Q: The target is periplasmic divalent cation tolerance protein: MDSIVLVYTTFSNLEEARAISEELLNKKLIICVNIFPKVNSLYLWKGEIHNSYEIVTIMKSRSDQVDGIIKKIEAMHSYDQPAVIVIPIEKTNKSFTNWVNNVLI

The starting nanobody, numbered sequentially along its chain, is: QVQLQESGGGLVQAGGSLRLSCAASGSTIIKDVMGWYRQAPGKQRELLASIYPSGLALYADSVKDRFTISRDNAKNTVYLQINSLKPEDTAVYYCNSVRFMYPGIYDEYWGQGTQVTVSS

Co-folded model of the target and the binder:
Amino acid sequence: MDSIVLVYTTFSNLEEARAISEELLNKKLIICVNIFPKVNSLYLWKGEIHNSYEIVTIMKSRSDQVDGIIKKIEAMHSYDQPAVIVIPIEKTNKSFTNWVNNVLI
Amino acid sequence: QVQLQESGGGLVQAGGSLRLSCAASGSTIIKDVMGWYRQAPGKQRELLASIYPSGLALYADSVKDRFTISRDNAKNTVYLQINSLKPEDTAVYYCNSVRFMYPGIYDEYWGQGTQVTVSS
């Protein structure tokens, strides 16, 4: 029933990424996070390509936590409309699955 | 649009304290990253502290143990408590608001500034 998911979002700076990630960890909404500093972002805005630097986070959790994760990130995020993208995982190793289930009860 | 007005500056002796206020009008600041900067004559404007919608407060190393930023969203106001003041803290202090729409796209607003003068 409950599968493991990745949750992808981005931030304008590392300190915010760390603070929000720590809140999610403390609330046991996610089990771990990878933080990728200084990612080059290209995107369309009003018909033009823009370039900026961002922080990318890839969070690992269980599918039953997703609604809570999205709600919390939207409330805390400094972007007006942050992208919070959930990626389902087809399969993971059993020991990692056991760890997730032990932490997230 | 957000308009920012600082107050609470003045002349103070070294070792003293001041509480600066930044009142916002025209729009709520609840989703903004709020900041305090200062600029001494002939120097670059320096970021001192910022406070995020999450409540995260970040400080420059030079003021970390002496300054405290806080926000009162109900009053649409941001504060900077500045303690143990030194003559080198003499500057014009500015409030700043950043409203991010998405990465690299933001509106930025500045107050007019308030003078802080620390005598030895």
């Amino acid at each position: 029933m409950d599968s493991i998911v990745l949750v992808y979002t981005t931030f304008s700076n590392l300190e915010e990424a760390r603070a929000i990630s720590e809140e999610l960890l403390n609330k046991k909404l996610i089990i771990c996070v990878n933080i990728f500093p200084k990612v080059n972002s290209l995107y369309l805005w009003k018909g033009e390509i823009h370039n900026s630097y961002e922080i990318v986070t890839i969070m690992k959790s269980r599918s039953d936590q997703v609604d809570g994760i999205i709600k919390k990130i939207e409330a805390m995020h400094s972007y007006d409309q942050p992208a919070v993208i959930v990626i389902p995982i087809e399969k993971t190793n059993k020991s990692f699955t056991n760890w997730v289930n032990n932490v997230l009860i | 649009q957000v308009q920012l007005q600082e107050s609470g500056g003045g002349l103070v002796q070294a070792g003293g304290s001041l509480r600066l206020s930044c009142a916002a009008s025209g729009s709520t600041i609840i989703k903004d990253v709020m900041g305090w900067y200062r600029q001494a004559p002939g120097k670059q404007r320096e970021l001192l502290a910022s406070i995020y919608p999450s409540g995260l407060a970040l400080y420059a190393d030079s003021v970390k143990d002496r300054f405290t930023i806080s926000r009162d969203n109900a009053k649409n106001t941001v504060y900077l408590q500045i303690n143990s003041l030194k003559p080198e803290d003499t500057a014009v202090y500015y409030c700043n608001s950043v409203r991010f729409m998405y990465p690299g796209i933001y509106d930025e607003y500045w107050g007019q500034g308030t003078q802080v003068t620390v005598s030895s």

A: All structures and binding effects discussed here are computed predictions, not experimental measurements.

Q: What does V33->M do in the binder's CDR1?

A: It is predicted to diminish binding, so the starting design remains the current lead. Valine only grazes target S78, and with the longer methionine the binder has no reliable placement. That faint original contact does not explain the loss.

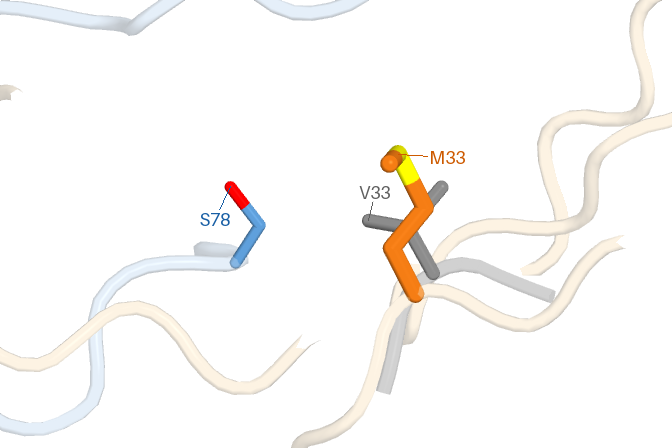
V33->M beside target S78, with the old side chain in gray, the new one in orange and target residues in blue. Each close-up shows one of several predicted models, with close polar atoms joined by dashes; the text goes by what most predictions agree on, which may be fewer bonds.

Q: What about K31->L, in the same loop?

A: Predicted affinity falls, and lysine stays. It hydrogen-bonds to the backbone of target E74 and H77, at the end of a helix. Leucine's side chain cannot donate such bonds, which may be why no convincing bound arrangement emerges.

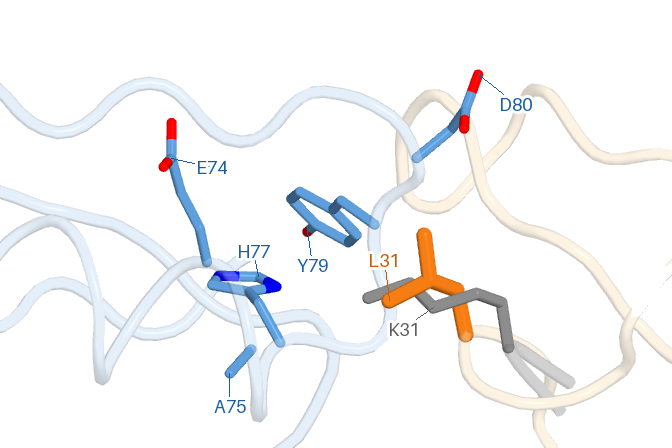
K31->L with target E74, A75, H77, Y79 and D80.

Q: How does P103->W fare in CDR3?

A: The edit is predicted to diminish binding and is dropped. Proline rests against target E54 and Y79, while its backbone hydrogen-bonds to target Y43. The tryptophan variant cannot be placed with confidence, perhaps because its large ring needs more room.

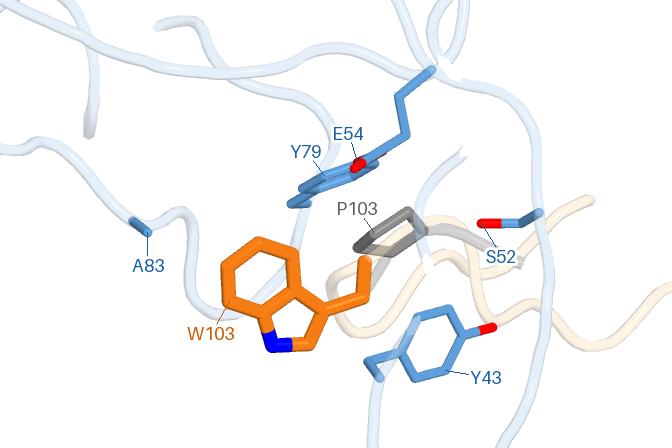
P103->W among target Y43, S52, E54 and Y79.

Q: And P103->Y?

A: Predicted affinity falls here too, leaving the current lead unchanged. No dependable contacts replace proline's fit against target E54 and Y79. Both aromatics add bulk and remove proline's backbone constraint, and either effect could matter.

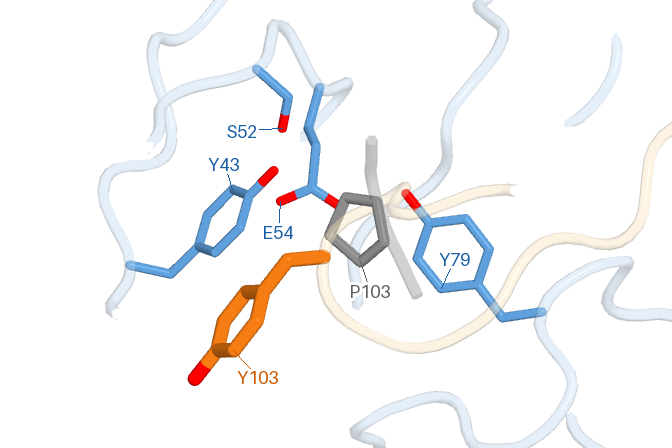
P103->Y with target Y43, S52, E54 and Y79.

Q: What happens with L56->H in CDR2?

A: It is predicted to diminish binding, so leucine is retained. Leucine lies against E15 and A19 on a target helix, whereas the histidine variant's position is uncertain. A polar ring may be a poorer match for alanine and the carbon stretch of glutamate.

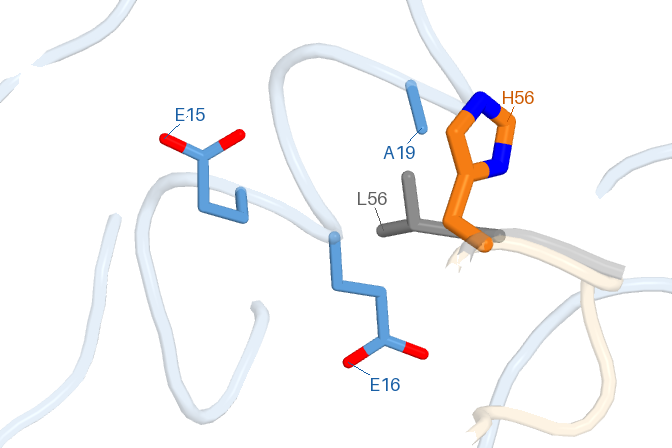
L56->H beside target E15, E16 and A19.

Q: How about Y52->H, also in CDR2?

A: Predicted affinity falls, and the edit is set aside. Tyrosine hydrogen-bonds to target N13 and leans on both N13 and E16. The histidine variant finds no well-defined placement, possibly because its smaller ring covers less of this surface.

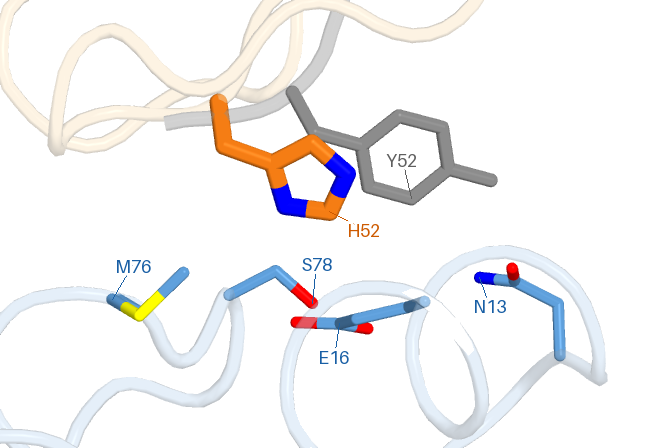
Y52->H with target N13, E16, M76 and S78.

Q: What if Y52->V is combined with F100->Y and G104->L in CDR3?

A: The combination is predicted to diminish binding, and none of it is kept. In the current lead, Y52 engages target N13 and E16, while G104 brushes target Y43 and S52. Binder F100 touches target S12, S78 and Y79 and bonds backbone to backbone with D80. The variant's geometry is unclear, and no single edit can be blamed.

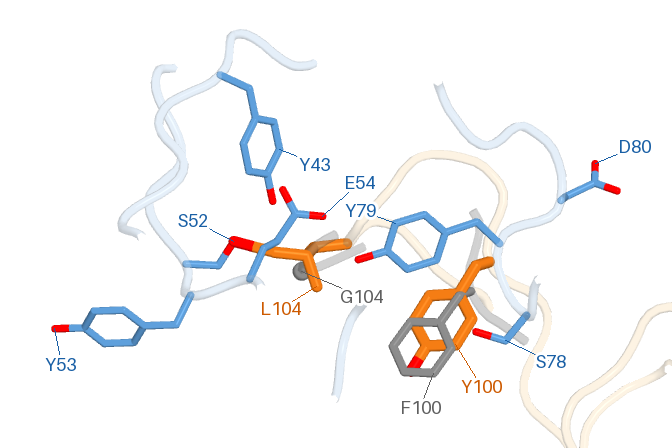
F100->Y and G104->L with target Y43, S52, S78, Y79 and D80.

Q: What does G104->T do by itself?

A: Predicted affinity rises, making this the current lead. Where glycine hardly reaches the target, threonine hydrogen-bonds to Y43 and H50, and its backbone also bonds to Y43. A small hydroxyl-bearing side chain seems to suit these polar rings.

Elsewhere, binder S54 gains a backbone bond with target M76, binder Y52 shifts its packing from target N13 to S78, and binder L56 reaches target E16. Binder F100 loses target S12, and binder P103 gives up its bond to target Y43.

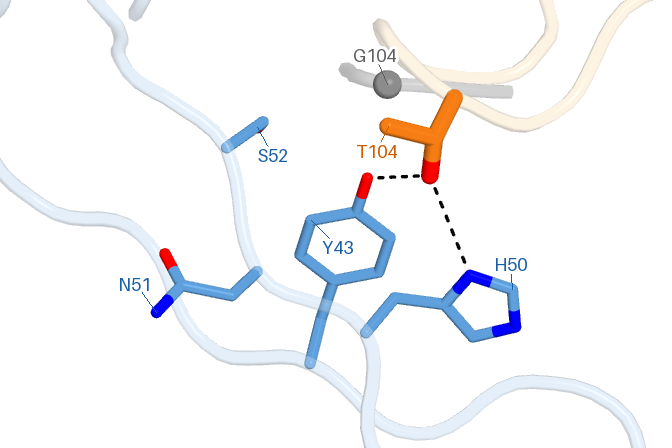
G104->T beside target Y43, H50, N51 and S52.

Q: With T104 in place, what does F100->L do?

A: It is predicted to boost binding and joins the current lead. Like phenylalanine, leucine sits against target Y79 and keeps the backbone hydrogen bond with D80, so an aromatic ring appears unnecessary. Binder Y52 loses its bond to target N13. These contacts do not account for the gain.

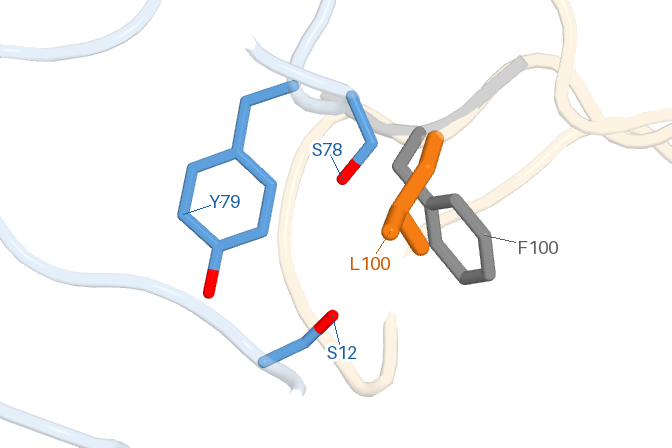
F100->L with target S12, S78 and Y79.

Q: What about I105->K, further along CDR3?

A: Predicted affinity falls, so isoleucine stays. Lysine preserves the contacts with target Y43 and W45 and adds packing and a hydrogen bond to H50. Binder Y52 also regains its bond to target N13, and binder L100 meets target S78. However, binder T104 loses its bond to target H50 and its backbone bond to Y43, suggesting that lysine competes with a useful neighbor.

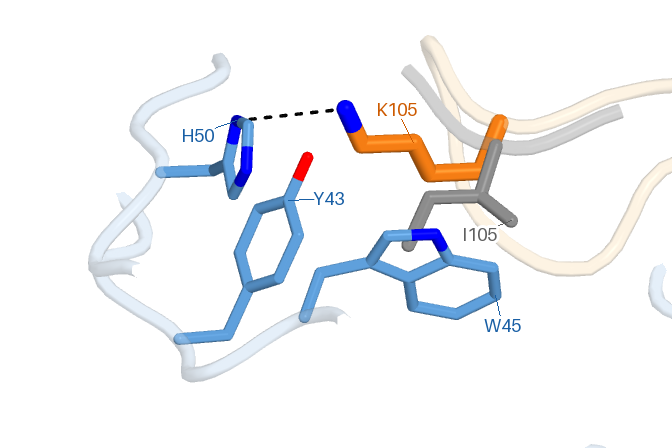
I105->K beside target Y43, W45 and H50.

Q: How does R99->P turn out in that loop?

A: It is predicted to diminish binding sharply and is discarded. Arginine lies against the acidic target D80, while the proline variant has no credible bound position. Proline removes the positive charge and may also distort the backbone next to binder L100, which bonds to that same aspartate.

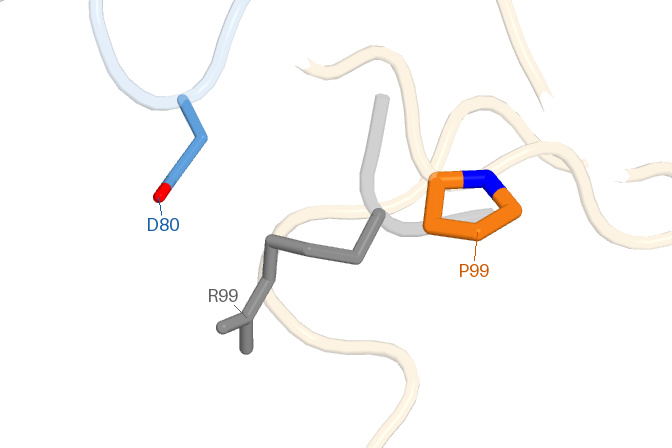
R99->P beside target D80.

Q: And G55->L in CDR2?

A: Predicted affinity is essentially unchanged, and the current lead keeps glycine. Neither residue makes a lasting contact with the target. Binder Y52 picks up a hydrogen bond to target N13 and binder L56 touches target A19, without evident benefit.

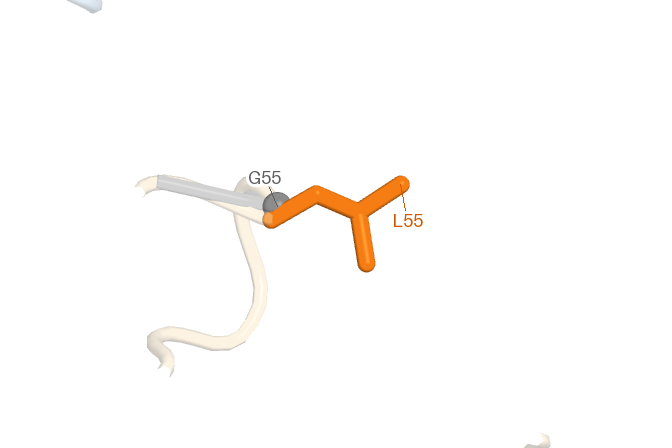
G55->L, with no target residue close enough to be drawn.

Q: What comes of Y52->I?

A: Predicted affinity falls, so tyrosine remains. Isoleucine keeps the contacts with target E16 and S78 but misses N13. Binder K31 loses its bond to the target H77 backbone while gaining contact with D80, binder V33 meets target S78, and binder L56 trades target E15 for A19. Together with the histidine result, this suggests that tyrosine's reach matters.

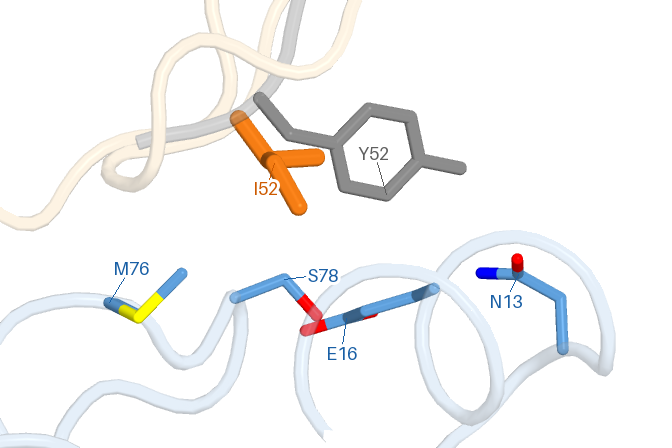
Y52->I with target N13, E16, M76 and S78.

Q: Back in CDR1, what does K31->V do?

A: The edit is predicted to diminish binding and is not kept. Valine only skims target S78 and D80, giving up lysine's bonds to the E74 and H77 backbone, although binder M101 gains contact with target Q81. As with leucine, the likely cost is losing a long hydrogen-bond donor.

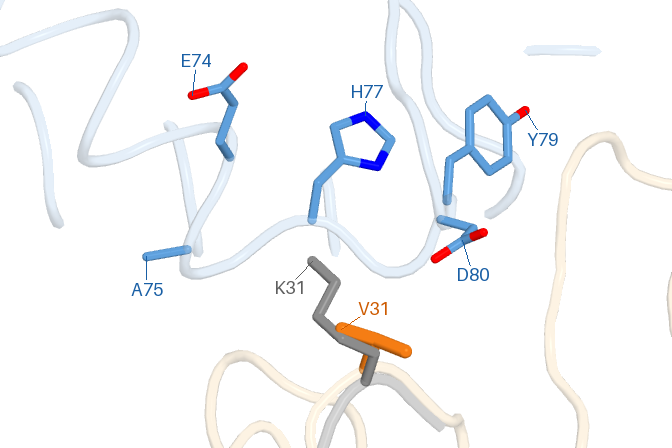
K31->V with target E74, A75, H77, Y79 and D80.

Q: How do L56->I and L58->Q in CDR2 fare alongside Y102->F in CDR3?

A: Predicted affinity falls, and the current lead stands. Binder position 56 keeps target E15 but swaps E16 for A19. Glutamine at 58 replaces packing against target E15 with hydrogen bonds to N13 and E15. Phenylalanine at 102 retains target Y43 and adds W45. The new contacts look reasonable, so they neither explain the decline nor single out an edit.

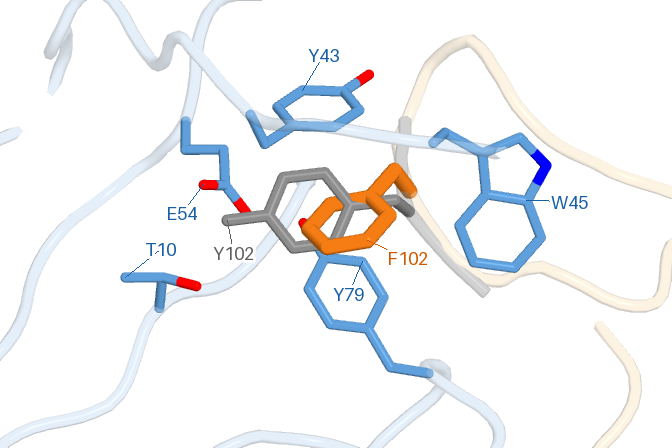
Y102->F among target T10, Y43, W45, E54 and Y79.

Q: What about D32->N in CDR1, together with G55->L and Y102->S?

A: This set is predicted to boost binding, and all three edits enter the current lead. Binder positions 32 and 55 have no persistent target contact before or after. Serine at 102 keeps tyrosine's contact with target Y43 and adds a hydrogen bond to it, while binder L100 gains target S78. The new bond may help, and G55->L alone appears neutral, but no variant isolates the source of the gain.

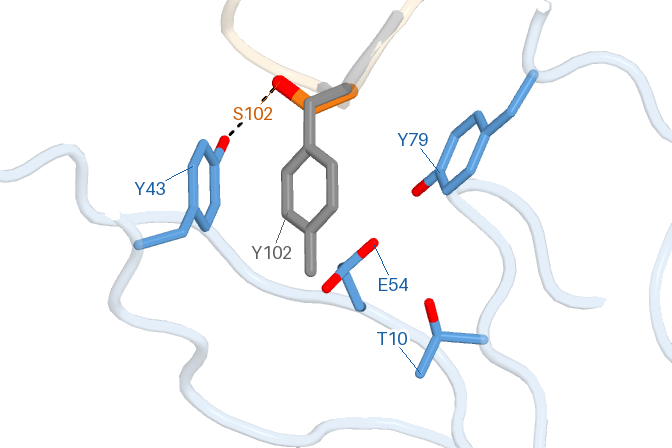
Y102->S with target T10, Y43, E54 and Y79.

Q: What happens when Y52->H, L56->V and P103->F come together?

A: Predicted affinity falls steeply, and the set is rejected. In the current lead, Y52 touches target E16 and S78, L56 covers target E15, E16 and A19, and P103 nestles among target S12, S52, E54 and Y79. The variant yields no trustworthy complex. Disturbing CDR2 and CDR3 at once may be responsible, though each edit's share is unknown.

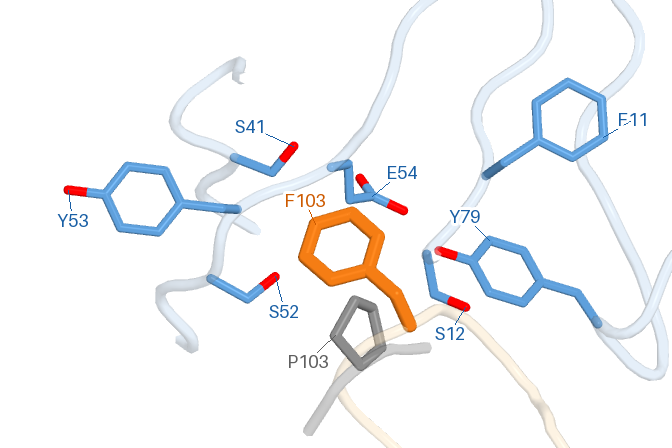
P103->F, with the variant laid onto the earlier design's pose, among target S12, S52, E54 and Y79.

Q: How does I105->Y compare?

A: It is predicted to diminish binding, so isoleucine is retained. Isoleucine spans target Y43, W45 and H50, whereas tyrosine touches only W45. Binder R99 and M101 also lose their packing against target D80, and binder P103 loses target S12. The larger ring may unseat the loop.

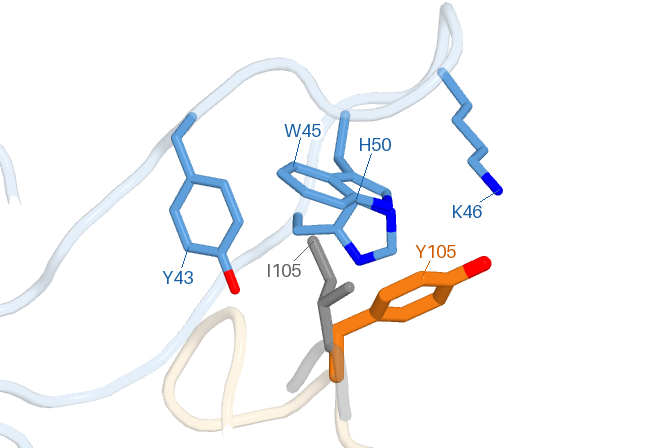
I105->Y beside target Y43, W45, K46 and H50.

Q: And T104->L?

A: Predicted affinity falls, and threonine stays. Leucine rests on target S52 but lacks the hydrogen bonds to Y43 and H50. A new contact between binder M101 and target W45 apparently does not compensate, which supports a role for threonine's hydroxyl.

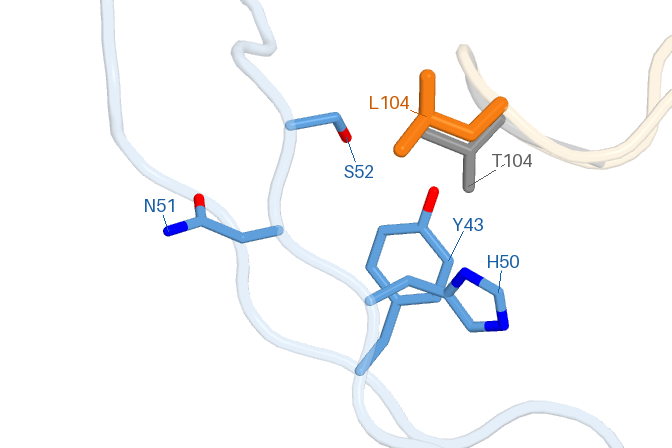
T104->L with target Y43, H50, N51 and S52.

Q: Which design comes out best overall?

A: The one carrying D32->N, G55->L, F100->L, Y102->S and G104->T. Its predicted affinity is far above the starting design's, though confidence in its modelled interface is moderate.

Its sequence is: QVQLQESGGGLVQAGGSLRLSCAASGSTIIKNVMGWYRQAPGKQRELLASIYPSLLALYADSVKDRFTISRDNAKNTVYLQINSLKPEDTAVYYCNSVRLMSPTIYDEYWGQGTQVTVSS

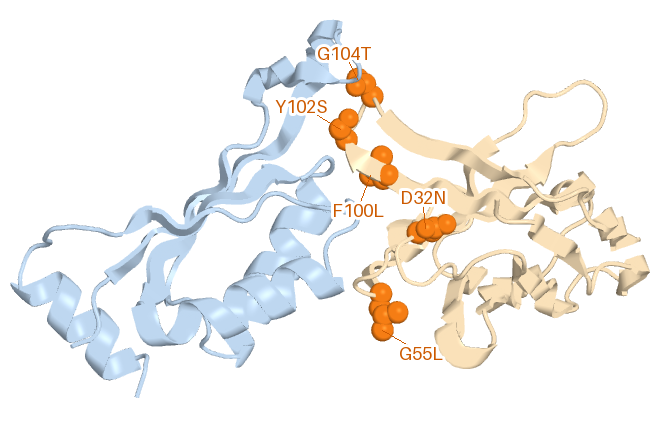
The whole final complex, with the target in pale blue, the binder in pale orange and side chains that differ from the start as orange spheres.

Q: What does this target want from a binder?

A: The predictions favor compact CDR3 side chains against target Y43, W45 and H50: small hydrogen-bonding residues at binder 104 and, less certainly, 102, with a branched hydrophobe at 105. Around target Y79 and D80, they favor proline at binder 103, leucine at 100 with its backbone bond intact, and arginine at 99, which forms a salt bridge with target D80 in the final model.

In the other loops, they favor lysine at binder 31 to reach the target backbone at E74, tyrosine at 52 against target E16 and S78, and leucines at 56 and, more tentatively, 58 along the helix bearing target E15.

They disfavor aromatics at binder 103 or 105, proline at 99, purely hydrophobic side chains at 31 or 104, and smaller replacements at 52. They also caution against adding a hydrogen bond at the expense of a neighbor's, as lysine at 105 appears to do.